Scientist: The target is a PIN domain-containing protein, and the site is a mostly helical surface where hydrophobic side chains lie among acidic and polar ones. How does a nanobody cover the greasy parts without burying polar groups unpaired?

The target sequence is: MRFLLDPSAIINLCGDGKTEKLLDCWTLNLAIYELGNAVWKQVKIHKKITIEEANLVLDSLTEVFRRMKKPATEKPMKTLEIAVKENLTYYDASYISAAVENNLTLVTDDDKLYKAGKKYVKTVKSNEL

The starting nanobody is: DVQLVESGGGLVQPGGSLRLSCAASGFGNNQNFKGWFRQAPGKEREFIGAISLIVGKIYYAISERGRFTISRDNSKNTLYLQMNSLRPEDTAVYYCAALALGPSGGGRLFAKFYWGQGTLVTVSS

The two are predicted to dock like this:
């Protein structure tokens, strides 16, 4: 089965010690920016970790990201249509569009993306892998 | 009932060596980083180094100069800190810590620390 993961699924599978499963999975190039922003929030907004600790976390997540597969196909207009219709950011809709265009199963633990994704493509939570 | 239990602290002479151990229990697969911190009297807690269980890479604090080595025994879920060439300035309570990532929904990263009780290292003549 071919899986496309958003940042929430990447984080949770890493958190569950299932990094080996990720190496055979797909994600978007966009995910690295979203992961960086999530770590930044832990430092600056939530103040849960220091910058030194955050660098370690992001280095590990970046290493996993680099080893994952990235689809080449992008359909910007289809992505925009999904984003508008489903009240998603263009970034979130990109995961749905990419999964549809590349015949991948979308994996996300974001409830909003999960609910929208099921309308277009097979969509599962990370704990189903 | 997550637990981290440090051991191996004690009194050591300057120039000596000491190996600290940290046994972890009650964790599922959610120990994504395991590491060592220390806190000297009147000072803030200081990061020493950690291992990523996500990628198997060891990180040391920028200030670390090679006297301390982190290792682990996966079969016993134990983290070690080998401390060499000890100095009186290394006197501190040494803490084992684990950092768990997730669960994350909506792209949110949740980072949570777990701390051991600490073990005292005294470096004195």
């Amino acid at each position: 089965m071919r899986f496309l993961l958003d940042p929430s699924a990447i984080i949770n599978l890493c958190g569950d010690g299932k990094t080996e499963k990720l190496l055979d999975c797909w994600t978007l190039n966009l995910a690295i920016y979203e992961l960086g922003n999530a770590v930044w929030k832990q430092v600056k907004i939530h103040k849960k970790i220091t910058i030194e600790e955050a660098n370690l976390v992001l280095d590990s997540l970046t290493e996993v990201f680099r080893r994952m597969k990235k689809p080449a196909t992008e359909k910007p207009m289809k992505t925009l249509e999904i984003a508008v219709k489903e009240n998603l950011t263009y970034y979130d809709a990109s995961y749905i569009s990419a999964a549809v265009e590349n015949n991948l199963t979308l994996v996300t633990d974001d409830d909003k993306l999960y609910k929208a994704g099921k309308k277009y493509v097979k969509t599962v939570k990370s704990n189903e892998l | 009932d997550v637990q981290l239990v440090e051991s191996g602290g004690g009194l050591v002479q300057p120039g000596g060596s000491l190996r600290l151990s940290c046994a972890a229990s009650g964790f599922g697969n959610n120990q994504n980083f395991k590491g060592w911190f220390r806190q000297a009297p009147g000072k803030e807690r200081e990061f020493i180094g950690a291992i990523s269980l996500i990628v198997g890479k060891i990180y040391y604090a920028i200030s670390e100069r090679g006297r301390f080595t982190i290792s682990r025994d996966n079969s016993k879920n134990t983290l070690y800190l080998q401390m060499n060439s000890l100095r009186p300035e290394d006197t501190a309570v040494y803490y084992c810590a684990a950092l768990a990532l997730g669960p994350s929904g909506g792209g949110r990263l949740f980072a949570k620390f777990y701390w051991g009780q600490g073990t005292l290292v005294t470096v004195s003549s």

Colleague: The structures and outcomes here are all computed predictions, plausible but unverified by measurement. Numbering runs sequentially along each chain, without an antibody scheme.

Scientist: In the first trial, would N32S+L101I+F113L be preferred over the starting design?

Colleague: No, neither is predicted to bind better. In CDR1, Ser32 loses Asn32's hydrogen bonds to the backbone of target Cys14 and Gly15. In CDR3, Ile101 still meets target Val57, while Leu113 hardly reaches target Glu53, which Phe113 rests against. New contacts elsewhere may compensate. The start remains the working design.

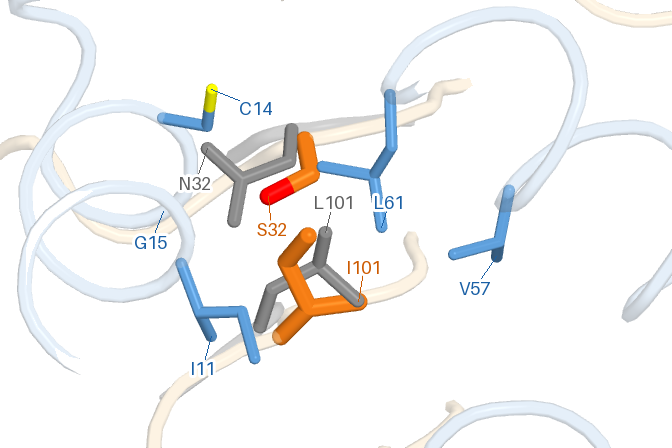
L101I and N32S near target Cys14, Gly15 and Val57, with old side chains gray, new ones orange and target residues blue. Dashes in these pictures mark polar contacts in a single prediction; the text counts only contacts that most of the models share.

Scientist: Is F33Y+A50V+F110Y tolerated without loss of affinity?

Colleague: No, predicted affinity falls sharply, and the variant has no reliable placement. Binder Phe33 normally lies against target Leu56, Val57 and Ser60, whereas binder Ala50 and Phe110 only graze the surface. An added hydroxyl at 33 may fit that patch poorly, but no mutation is isolated.

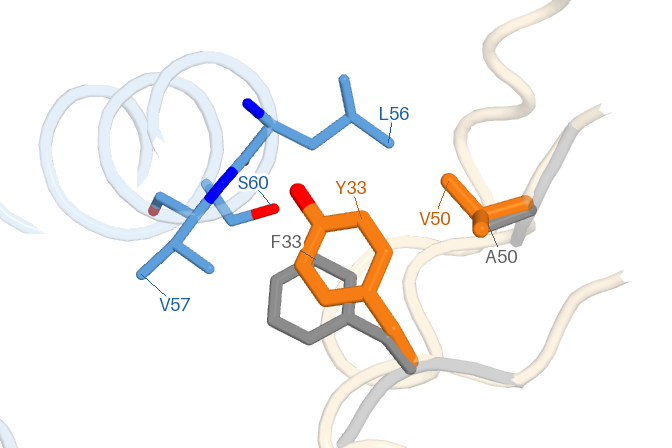
F33Y and A50V laid onto the earlier pose, beside target Leu56, Val57 and Ser60.

Scientist: Would L101I+G105S+L109M raise or lower binding?

Colleague: Raise it, the prediction says, so this becomes the working design. In CDR3, Met109 keeps leucine's contacts with target Ile11, Ala38, Val39 and Gln42, and the other two positions keep theirs. Flexible methionine might settle more comfortably there, but the contacts don't explain the gain.

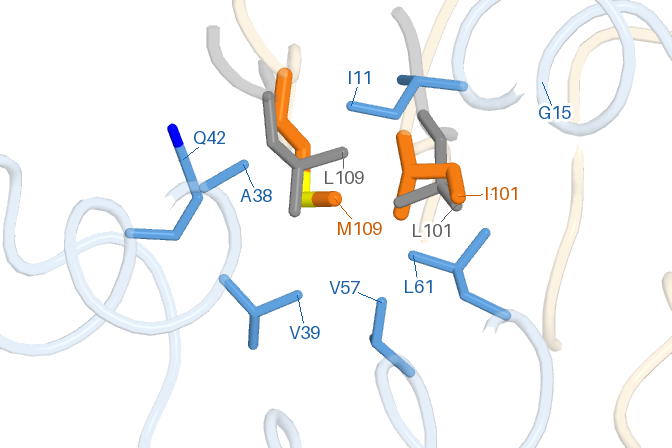
L109M and L101I with target Ile11, Ala38, Val39, Gln42 and Val57.

Scientist: Does A50R+G106A+F113R damage binding?

Colleague: It does; modelled binding suffers. Binder Arg113 adds a salt bridge to target Glu53 and a hydrogen bond to target Lys48's backbone. Arg50 in CDR2 presses against target Leu56, which alanine only brushes, but framework Phe47 loses target Glu52 and Leu56. That lost packing may outweigh the new charge pair.

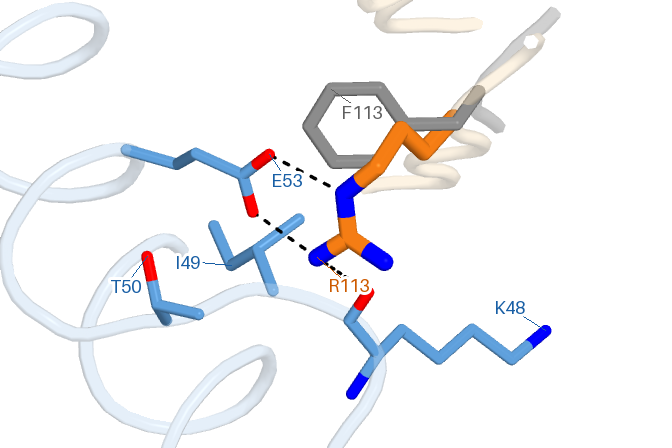
F113R with target Lys48, Ile49 and Glu53.

Scientist: Is binding preserved with P103A?

Colleague: Preserved and improved in the prediction, so it is carried forward. Pro103 in CDR3 leans on target Asn12; alanine instead nestles against target Ser8 and Ile11 and hydrogen-bonds to Asn12 through its backbone. Binder Ile101 also gains target Ile11, and binder Ser105 pairs backbones with target Asp111. Removing proline's ring frees a backbone NH and probably lets the loop reseat.

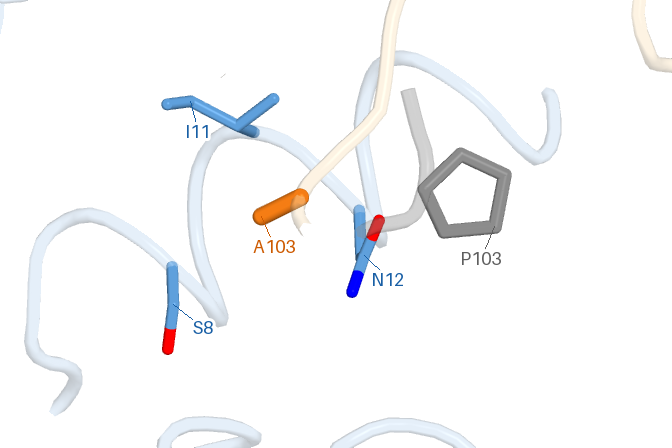
P103A by target Ser8, Ile11 and Asn12, with the old binder laid onto the new pose.

Scientist: Would K57R be preferred over the working design?

Colleague: No, they are expected to bind alike, so lysine stays. Lys57 in CDR2 forms a salt bridge with target Asp59, and arginine also reaches target Glu63. The extra pairing may merely repay the cost of shedding water.

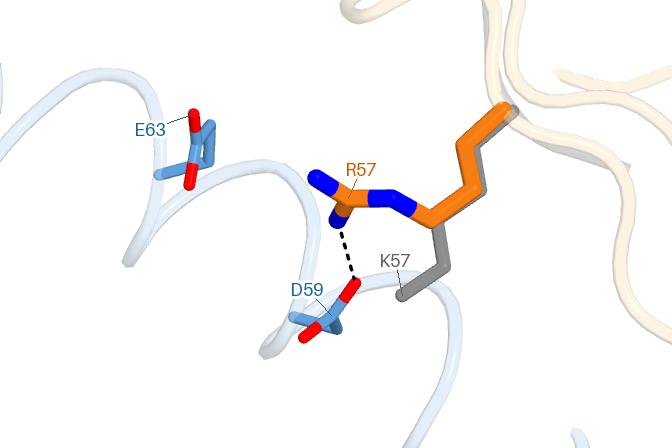
K57R with target Asp59 and Glu63.

Scientist: Is N30K+I58L+G106R tolerated?

Colleague: Yes, with predicted affinity about unchanged, though it isn't kept. Binder position 30 still skims target Gly15 and Asp16, 106 skims target Asp110, and 58 has no lasting contact. Neither new positive charge forms a salt bridge, despite the nearby acids.

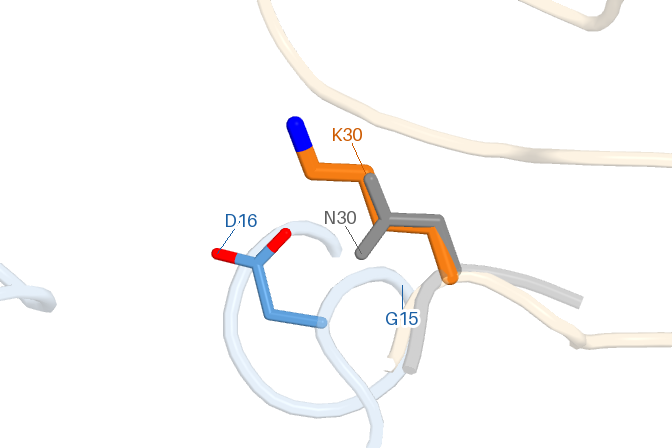
N30K beside target Gly15 and Asp16.

Scientist: Should N32S+G102S+A111V raise or lower binding?

Colleague: It is expected to raise it, and all three enter the working design. In CDR3, Val111 sits against target Gln42 and Lys48, which alanine scarcely reaches, and binder Phe113 gains target Ile49. Binder Ser32 gives up asparagine's hydrogen bonds, while Ser102 stays marginal. Valine filling spare room is a plausible cause, though not an isolated one.

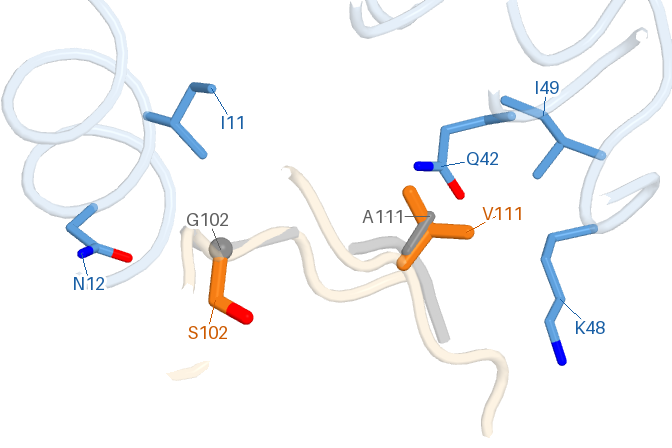
A111V and G102S with target Ile11, Asn12, Gln42 and Lys48.

Scientist: Does L99Y damage binding?

Colleague: It does; computed binding suffers badly. Leu99 in CDR3 touches target Ile49. Tyrosine instead reaches target Val57 and hydrogen-bonds to target Ser60, and binder Phe33 loses both residues. The larger ring seems to intrude on Phe33's place, a cost the hydrogen bond doesn't repay.

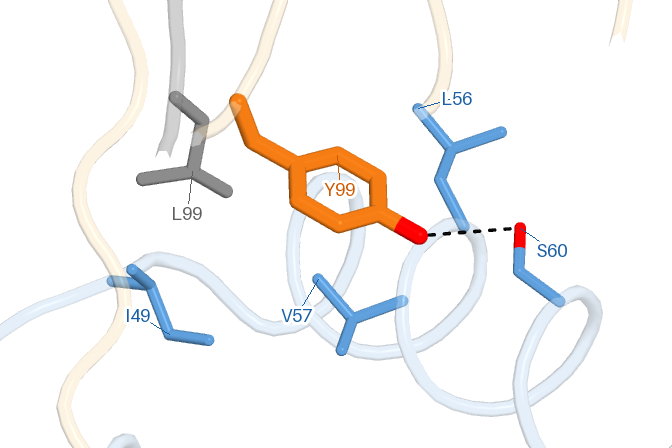
L99Y with target Ile49, Val57 and Ser60.

Scientist: Is binding preserved with N29H+L99Y+G107K?

Colleague: No, it is predicted to drop steeply, and the pose shifts. Binder Tyr99 again takes over contacts from Phe33. His29 in CDR1 loses the backbone hydrogen bond to target Gly17. Lys107 in CDR3 gains salt bridges with target Asp92 and Asp110, yet they don't rescue the variant.

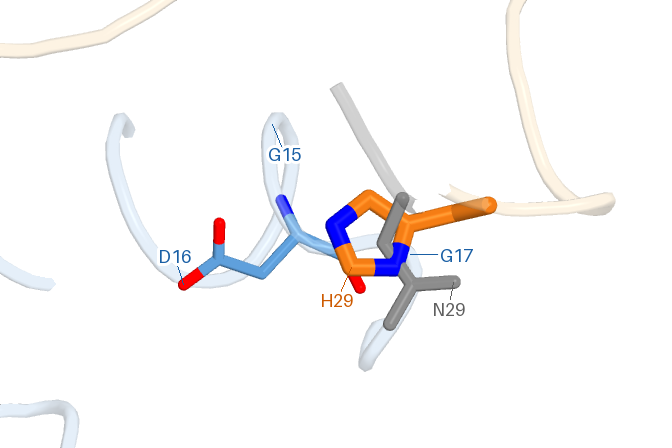
N29H beside target Asp16 and Gly17.

Scientist: Would I54R+Y59W+G107A be preferred for engaging the target?

Colleague: No, the working design is predicted to bind far better, and the variant's placement is uncertain. In CDR2, Ile54 normally covers target Cys14 and Ser60, while Tyr59 lies on target Leu56 and hydrogen-bonds to target Asp59 and Ser60. Adding charge and bulk while removing that hydroxyl could spoil the fit, but the blame can't be apportioned.

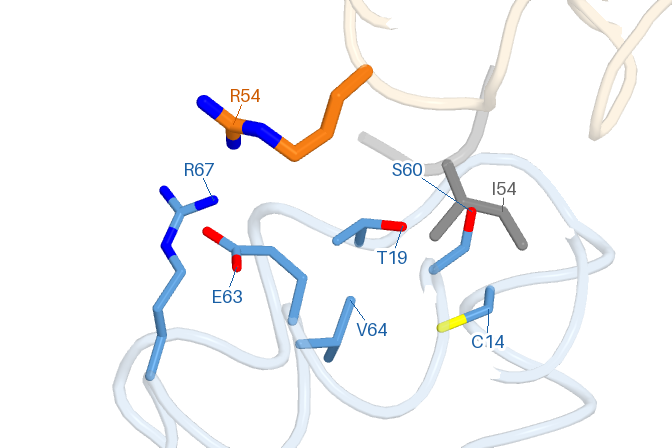
I54R laid onto the earlier pose, near target Cys14, Ser60 and Glu63.

Scientist: Is N29S tolerated without loss of affinity?

Colleague: Yes, modelled affinity holds level, and Asn29 stays. Serine keeps the contact with target Asp16 but loses the backbone hydrogen bond to target Gly17, suggesting that this bond contributes little.

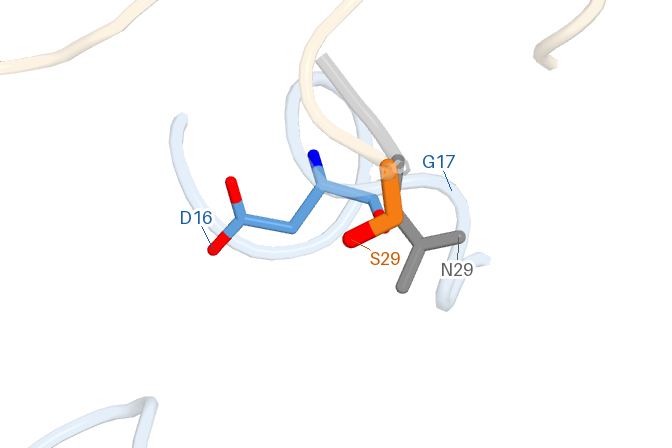
N29S with target Asp16 and Gly17.

Scientist: Would Q31I+S32N+I101L raise or lower binding?

Colleague: Neither, by prediction, so it isn't adopted. Binder Asn32 regains a hydrogen bond to target Cys14's backbone, binder Leu101 trades target Ile11 for Val57, and binder Ile31 stays peripheral. With two earlier mutations reversed at no net cost, positions 32 and 101 look permissive toward these swaps.

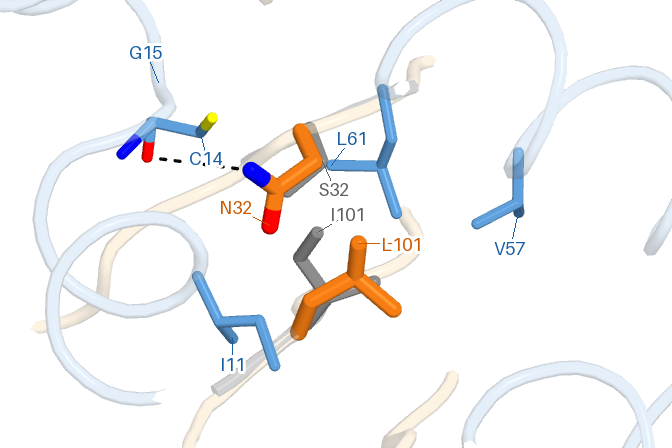
I101L and S32N with target Ile11, Cys14 and Val57.

Scientist: Does V55I+A100R+S104D damage binding?

Colleague: It doesn't; predicted binding is stable, and the working design stands. Ile55 in CDR2 meets target Ser60 and Glu63 just as valine does. In CDR3, Asp104 remains at the fringe of target Asp109, and Arg100 makes a new salt bridge with target Asp16, without net benefit to the set.

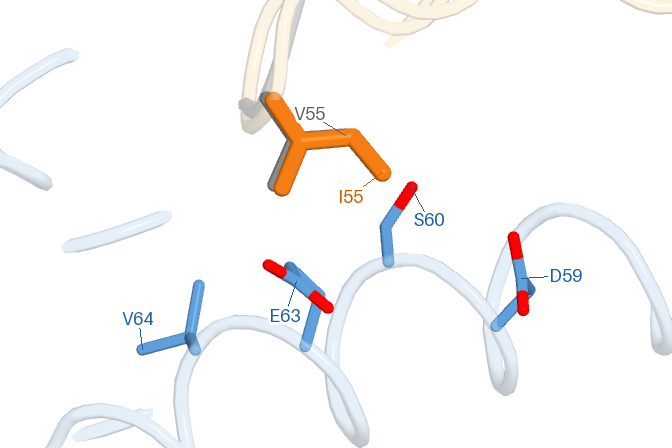
V55I near target Ser60 and Glu63.

Scientist: Is binding preserved with F33I+Y59W+S102L?

Colleague: No, computed binding is greatly reduced. Binder Ile33 keeps target Leu56 and Val57 but loses Ser60. Binder Trp59 still hydrogen-bonds to target Asp59, but no longer to Ser60, and binder Leu102 makes little contact. Losing hold of Ser60 twice over may matter, though contacts elsewhere also go.

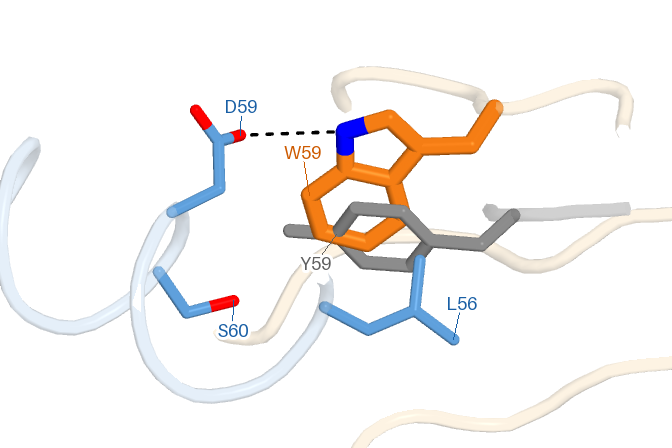
Y59W with target Leu56, Asp59 and Ser60.

Scientist: Would S102G+S105G+G106S be preferred over the working design?

Colleague: No, neither is expected to bind better. Binder Gly105 retains the backbone pairing with target Asp111, which needs no side chain, while positions 102 and 106 still only brush the target.

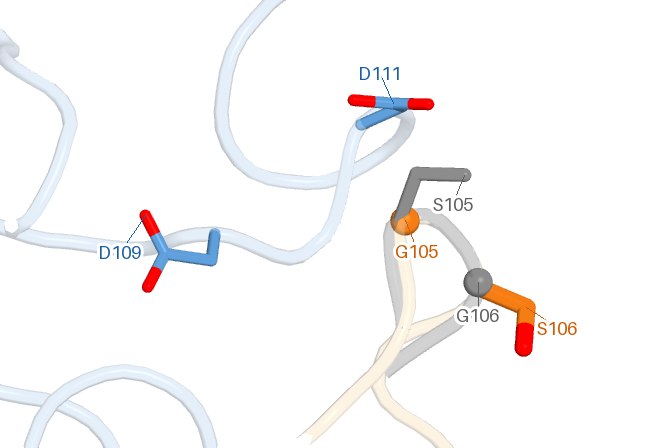
S105G and G106S near target Asp109 and Asp111.

Scientist: Which design comes out best overall?

Colleague: The one carrying N32S+L101I+G102S+P103A+G105S+L109M+A111V. It is predicted to bind far better than the start, with a confidently modelled interface.

Its sequence is: DVQLVESGGGLVQPGGSLRLSCAASGFGNNQSFKGWFRQAPGKEREFIGAISLIVGKIYYAISERGRFTISRDNSKNTLYLQMNSLRPEDTAVYYCAALAISASSGGRMFVKFYWGQGTLVTVSS

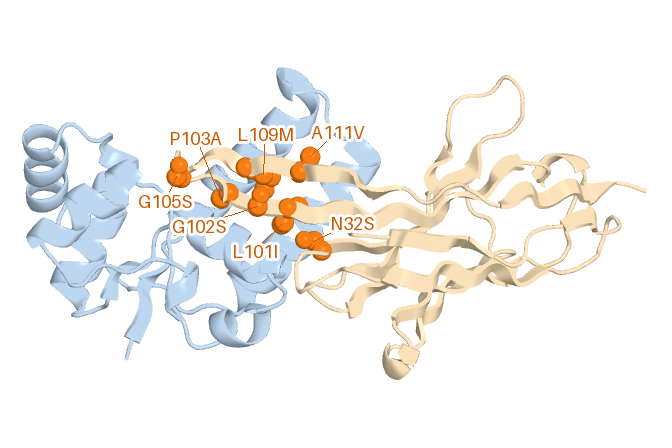
The whole final complex, target pale blue and binder pale orange, with side chains that differ from the start as orange spheres.

Scientist: So what does this target want from a binder?

Colleague: The predictions favor hydrophobic cover for the target helix running through Glu52 to Glu63, supplied by binder Phe33, Phe37, Phe47, Ile54, Val55 and Phe113. Binder Ser52 and Tyr59 give target Ser60 hydroxyl partners, and either lysine or arginine at 57 pairs with target Asp59.

In CDR3 they favor leucine at 99 against target Ile49, and a small alanine at 103 whose backbone bonds to target Asn12. Methionine at 109 and valine at 111 supply nonpolar contact around target Gln42, though each arrives with other mutations.

They disfavor tyrosine at 99, the combinations that replace Phe33 or Tyr59, and the set with arginines at 50 and 113. Although the site is acidic, no variant that adds a salt bridge improves predicted binding, so close fit appears to matter more here than extra charge.